# Minibinder replacements against a bacterial four helix bundle protein

The target is a four helix bundle protein from bacteria.

Target sequence: MKHAFDYEKLDCYRLAVSVNRWFSRAGFPRGRSHLRDQGLRASDSVVCNIAEGCSKKGTVVGKSNLLTALGSAGECCAVLDCVSLSGSVEQQEKLRRIGAMLFKMSN

Starting binder sequence: DEEEEAVVDAIFKAARIAMRLRKAAGAAGVEVSGTVTLKSGKTFTIKFTTTFDPDYVEVAGIITVTFTIPAPDYTLDFTVKLILPKKKKKKSS

Backbone model:
Amino acid sequence: MKHAFDYEKLDCYRLAVSVNRWFSRAGFPRGRSHLRDQGLRASDSVVCNIAEGCSKKGTVVGKSNLLTALGSAGECCAVLDCVSLSGSVEQQEKLRRIGAMLFKMSN
Amino acid sequence: DEEEEAVVDAIFKAARIAMRLRKAAGAAGVEVSGTVTLKSGKTFTIKFTTTFDPDYVEVAGIITVTFTIPAPDYTLDFTVKLILPKKKKKKSS
């Protein structure tokens, strides 16, 4: 396979971008900016590692990127456990879907 | 896929425990490694690192904590390596 992004990987990538944009716009409570920044950095990692992992499909390094993205998705969920924000449950559901896609791609 | 869901659940559980330990220890970051054992006997290796706190400048040491977590659909055996800062960089203020 020569393409970095096929349809399934594009869906995972687009979903990860939507989570990342949500973190960028989310109104975290006052005094919780470190948690927002951690979530945003973790969501950046999901996006970037999907892109890199897909471009290096079939290699040890590419698998490592996808597993890192999976762990970063878990980190995003853990950040959202710490706050009660409008839409946060929906993001956690998206992150679980991303996790399932990442596991399938890294298998 | 039932096995897929179990492994994802295990990874997310490990990540949540790792973040709790990171906060408690004041660690700059954590590395998680371990094995998910399914009811079928199949095993899956997990390994990942959480994002690193950009305010930390040096690694002073590592604390390792190991867990076995039984769940209805799997057993999760994992290690959390807590990466301790030597000194957190102070910003001018």

All structures here are computed, so every effect on binding is a prediction rather than a measurement.

## Design 1: A to P at position 15

Binder A15, in the first helix, rests against target G74. Relative to the running best, here the starting sequence, proline makes the predicted interaction weaker. No reliable bound arrangement emerges, possibly because proline lacks a backbone hydrogen-bond donor and distorts the helix. A15 stays.

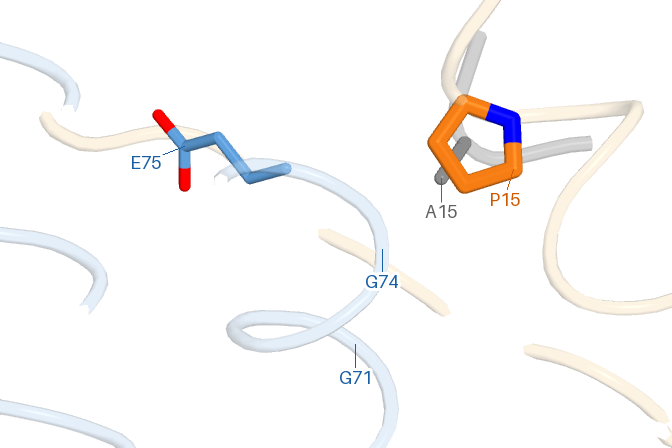
A to P at position 15, with the old side chain gray, the new one orange, and target G71, G74 and E75 blue. These views use one predicted model apiece and draw its polar contacts as dashes; a bond that most other predictions lack is treated as absent in the text.

## Design 2: R to F at position 16

Binder R16, in the first helix, contacts target A78 and forms a salt bridge with target D81. With phenylalanine here, the target is expected to be bound about as well as by the running best. The ring touches both residues, so its added nonpolar contact may offset the lost charge pair. R16 stays.

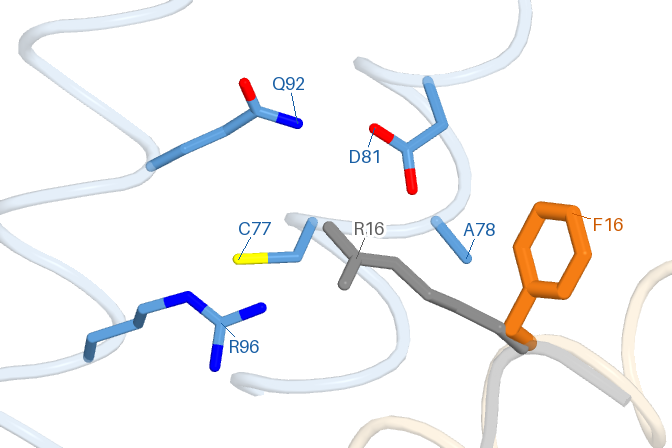
R to F at position 16, with target A78, D81 and R96.

## Design 3: T to M at position 50

Binder T50, on the second strand, lies against target E75. If methionine is introduced, predicted binding improves. M50 still meets E75, while binder M19 shifts from target E75 to V79 and binder R22 loses its salt bridge to E75. The longer side chain may cover the glutamate's carbon stem better, though the nearby rearrangement could also matter. M50 is carried forward.

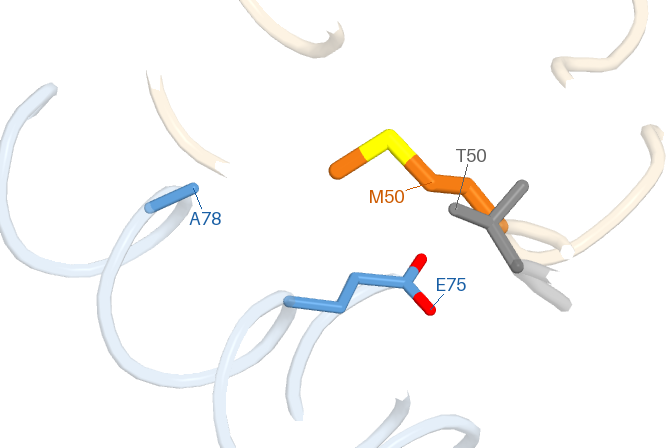
T to M at position 50, with target E75 and A78.

## Design 4: E to A at position 4

Binder E4, early in the first helix, touches target F103 and K104 in the running best. It becomes alanine, and the computed outcome is an improvement. A4 sits against target A100 and F103, a nonpolar patch that plausibly suits a small, helix-favoring residue better than a charged one. A4 is carried forward.

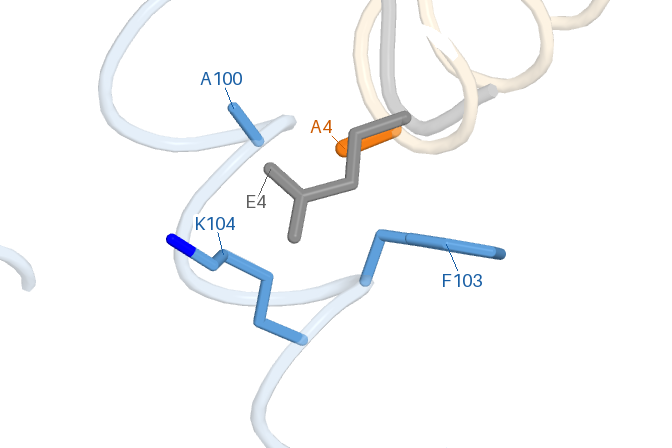
E to A at position 4, with target A100, F103 and K104.

## Design 5: R to M at position 16

Binder R16 still contacts target A78 and pairs with the charge of target D81. The methionine variant is predicted to perform worse than the running best. M16 touches D81 but loses both the salt bridge and A78, although binder V8 gains contact with target A100. Phenylalanine keeps A78 in design 2, which suggests that losing both interactions is what costs. R16 stays.

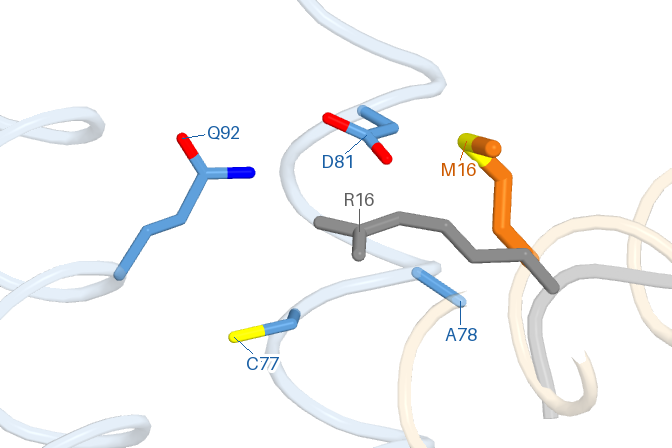
R to M at position 16, with target A78, D81 and Q92.

## Design 6: I to K at position 11, A to H at position 15, T to Y at position 51

In the binder's first helix, I11 meets target L70 and A15 meets target G74, while T51 on its second strand makes a backbone hydrogen bond to target R41. The predicted verdict on the three replacements is much worse binding. The complex cannot be placed with confidence. A charge beside leucine or a ring against glycine could be responsible, but no replacement is tested alone. None is kept.

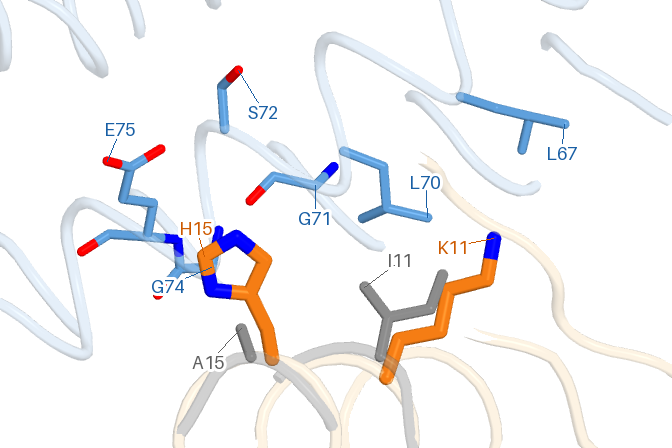
A to H at position 15 and I to K at position 11, with target L70, G71 and G74.

## Design 7: V to L at position 7

Binder V7, in the first helix, leans on target F103. Relative to the running best, leucine makes the modelled interaction far weaker. L7 still touches F103, so the contacts do not explain the large drop, though the longer side chain may fit the ring less well. V7 stays.

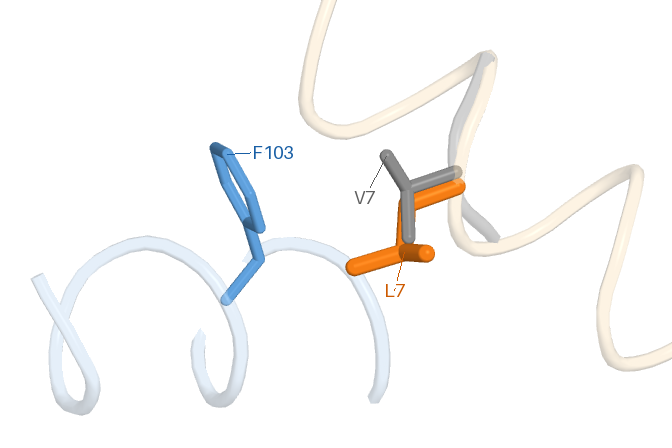
V to L at position 7, with target F103.

## Design 8: M to F at position 19

Binder M19, further along the first helix, contacts target Q38, A78 and V79. Following its replacement with phenylalanine, the target is expected to be bound better than by the running best. F19 keeps those partners and also reaches target C82, so the broad, rigid ring probably fills this mostly nonpolar site more fully. F19 is carried forward.

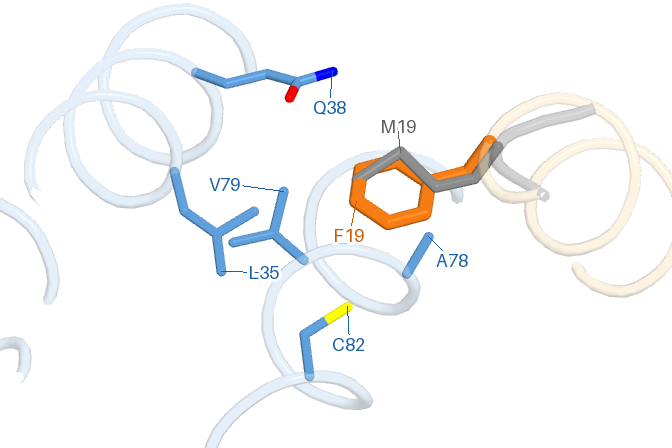
M to F at position 19, with target Q38, A78, V79 and C82.

## Design 9: F to R at position 19

Binder F19 now spans target Q38, A78, V79 and C82. If arginine takes its place, predicted binding weakens. R19 hydrogen-bonds to Q38 and keeps A78 but gives up V79 and C82. The polar bond apparently does not repay the lost hydrophobic contact. F19 stays.

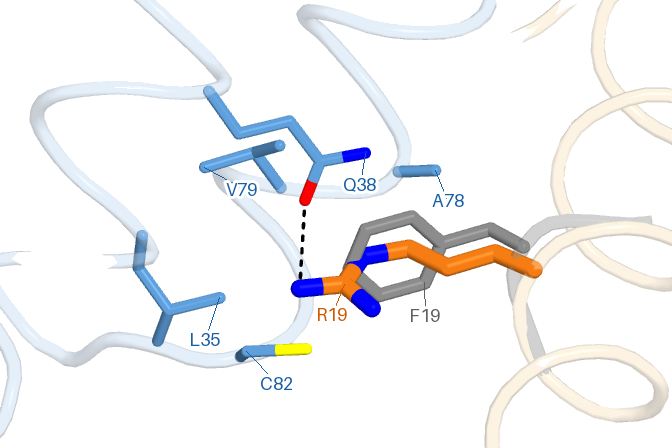
F to R at position 19, with target Q38, A78, V79 and C82.

## Design 10: K to A at position 47

Binder K47, on the second strand, only grazes target L67. It becomes alanine, and computed binding is essentially unchanged. A47 is just as marginal a neighbor of L67, suggesting that this side chain contributes little. K47 stays.

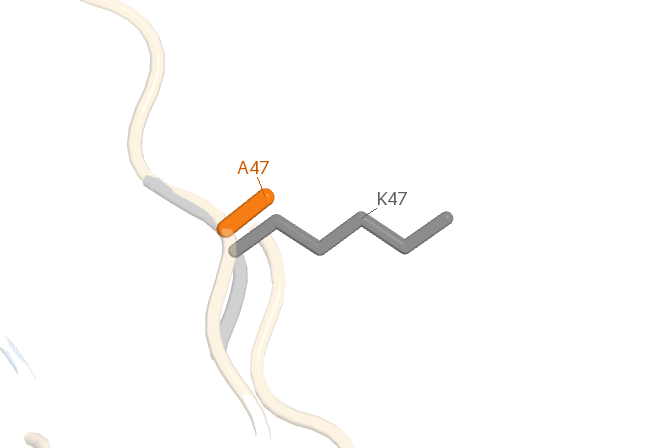
K to A at position 47, with no target residue near enough to be drawn.

## Design 11: F to Y at position 44

Binder F44, also on the second strand, lies against target F103 and N107. The tyrosine variant is predicted to perform on par with the running best. Y44 has the same partners, so the ring probably supplies the contact and the hydroxyl adds little. F44 stays.

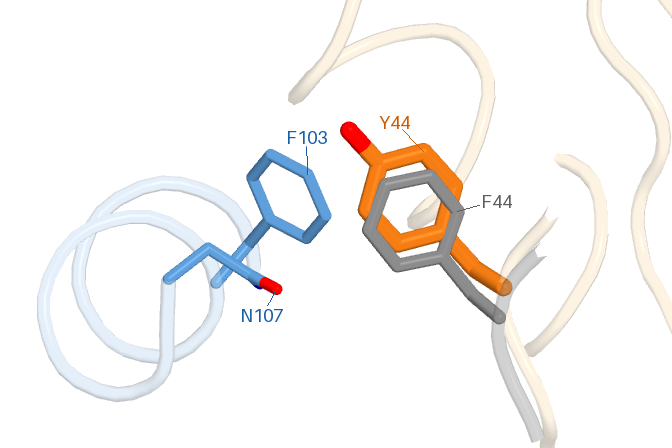
F to Y at position 44, with target F103 and N107.

## Design 12: R to K at position 22

Binder R22, late in the first helix, makes only glancing contact with target Q38 and E75. With lysine here, the predicted verdict is steady binding. K22 brushes Q38 alone. The salt bridge to E75 is already gone in design 3, which may leave little to lose. R22 stays.

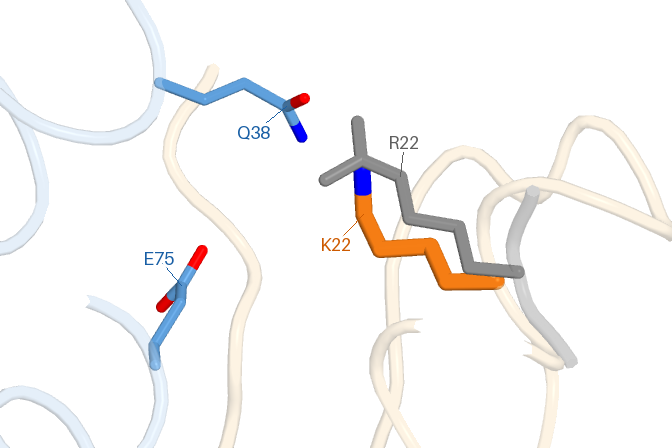
R to K at position 22, with target Q38 and E75.

## Design 13: A to F at position 4, F to N at position 12, K to F at position 23

All three positions lie in the binder's first helix. A4 touches target A100 and F103, F12 sits among target A73, G74, C77, L95 and R96, and K23 has no consistent partner. Relative to the running best, the replacements make the predicted interaction far weaker. No trustworthy bound structure results. Putting a small polar residue in place of the well-surrounded F12 is a plausible cause, but the effects cannot be separated. None is kept.

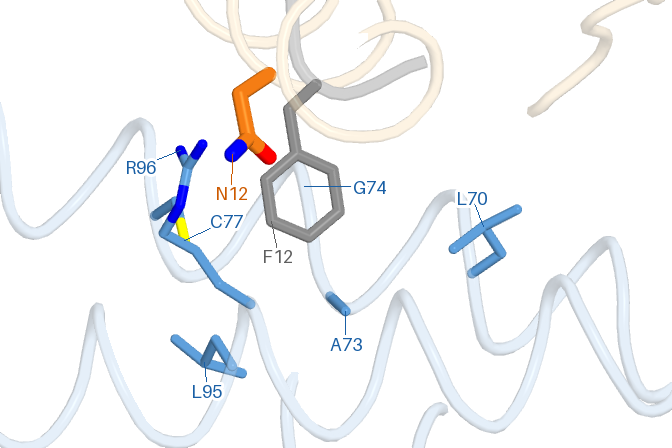
F to N at position 12, with target A73, G74, C77, L95 and R96.

## Design 14: I to V at position 11, R to A at position 22, T to E at position 64

Binder I11 contacts target L70, binder R22 skims target Q38 and E75, and binder T64, on the third strand, has no lasting contact with the target. Following these replacements, the target is expected to be bound better than by the running best.

V11 keeps L70, and neither A22 nor E64 engages the target steadily. Binder T51 gains backbone hydrogen bonds to target Q38 and R41. Smaller side chains may let the second strand settle against the target, but no single replacement can take the credit. All three are carried forward.

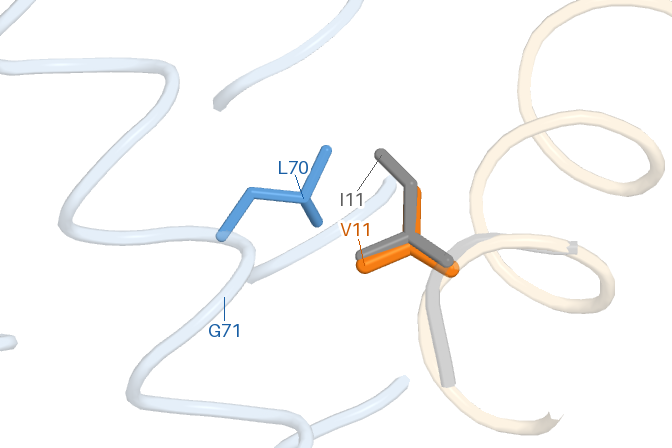
I to V at position 11, with target L70 and G71.

## Design 15: F to A at position 12

Binder F12 nestles among target A73, G74, C77, L95 and R96. If alanine is introduced, modelled binding weakens. A12 holds none of these contacts, although binder V8 picks up R96. This lone replacement suggests that the ring fills a space a methyl group cannot. F12 stays.

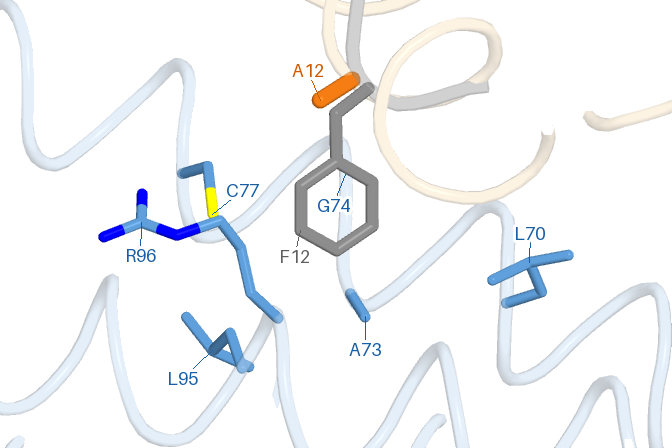
F to A at position 12, with target A73, G74, C77, L95 and R96.

## Design 16: D to N at position 1

Binder D1, in the loop that begins the chain, touches target K104. It becomes asparagine, and the computed outcome is about the same. N1 only brushes K104, while binder K23 gains a hydrogen bond to target Q38 and binder F44 meets target N107. The negative side chain seems dispensable here. D1 stays.

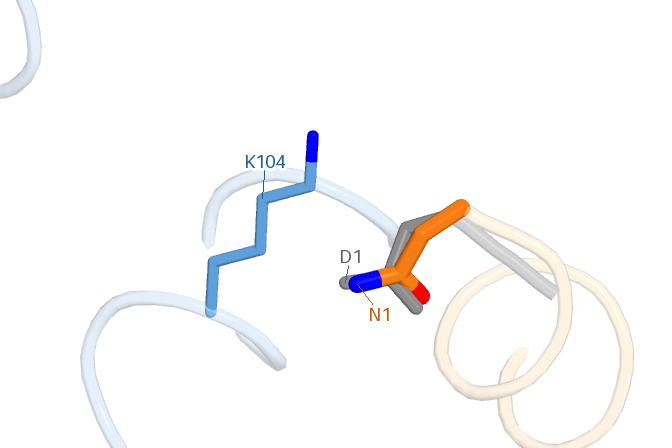
D to N at position 1, with target K104.

## Design 17: F to A at position 48

Binder F48, on the second strand, covers target G71. The alanine variant is predicted to perform about as well as the running best. A48 still meets G71. Binder K47 now hydrogen-bonds to target S64 and rests on target L67, and binder F44 reaches target N107. These gains may compensate for the missing ring, or the ring may matter little. F48 stays.

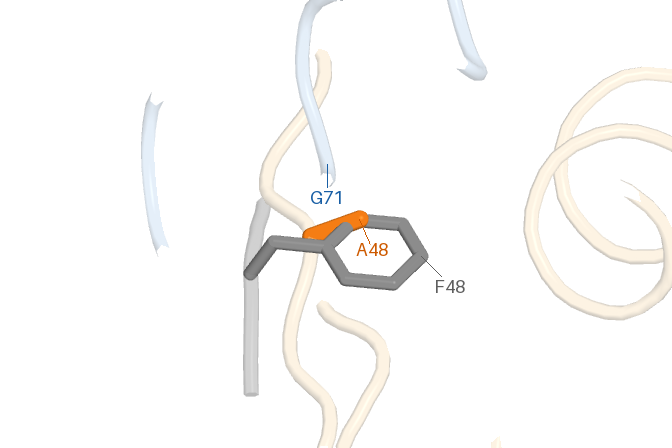
F to A at position 48, with target G71.

## Design 18: F to M at position 19

Binder F19 contacts target Q38, A78, V79 and C82. On returning to the starting methionine, the predicted verdict is worse binding. M19 retains only A78 and V79, and binder T51 loses its backbone hydrogen bond to Q38. This agrees with design 8 and suggests that the ring both fills the site and helps position Q38. F19 stays.

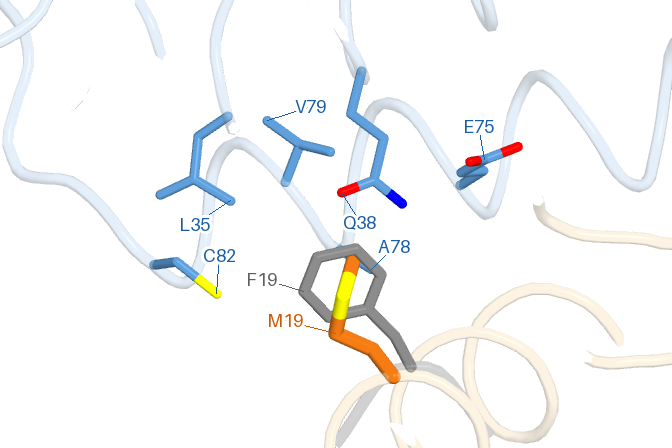
F to M at position 19, with target Q38, A78, V79 and C82.

## The final sequence and what the target favors

The overall best is design 14: DEEAEAVVDAVFKAARIAFRLAKAAGAAGVEVSGTVTLKSGKTFTIKFTMTFDPDYVEVAGIIEVTFTIPAPDYTLDFTVKLILPKKKKKKSS

It carries E to A at position 4, I to V at position 11, M to F at position 19, R to A at position 22, T to M at position 50 and T to E at position 64. It is predicted to bind far better than the start, and its interface is modelled with confidence.

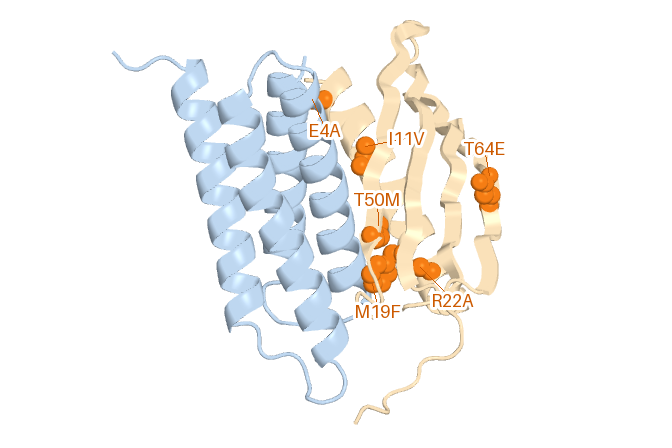
The whole final complex, with the target pale blue, the binder pale orange and the side chains that differ from the start as orange spheres.

The predictions favor a largely nonpolar face on the binder's first helix, with side chains sized to each site. Phenylalanine is the best residue tried at binder position 12, beside target C77 and L95, and at position 19, beside target V79 and C82. Small residues suit the other nonpolar sites: alanine at 4 and valine at 7 against target F103, valine at 11 against target L70, and alanine at 15 against target G74. The support for valine at 11 comes only from a combined change. At binder position 16, arginine reaches both target A78 and D81, and phenylalanine does about as well.

On the binder's second strand, the predictions favor methionine at 50 against target E75, and the best design has backbone hydrogen bonds from binder T51 to target Q38 and R41. Binder positions 1, 22, 44, 47 and 48 tolerate the replacements tried.

The predictions argue against proline at binder position 15, leucine at 7, alanine at 12, methionine at 16, and arginine or methionine at 19. They also strongly disfavor both combinations that put polar or charged residues on the helix's nonpolar face while adding bulk elsewhere.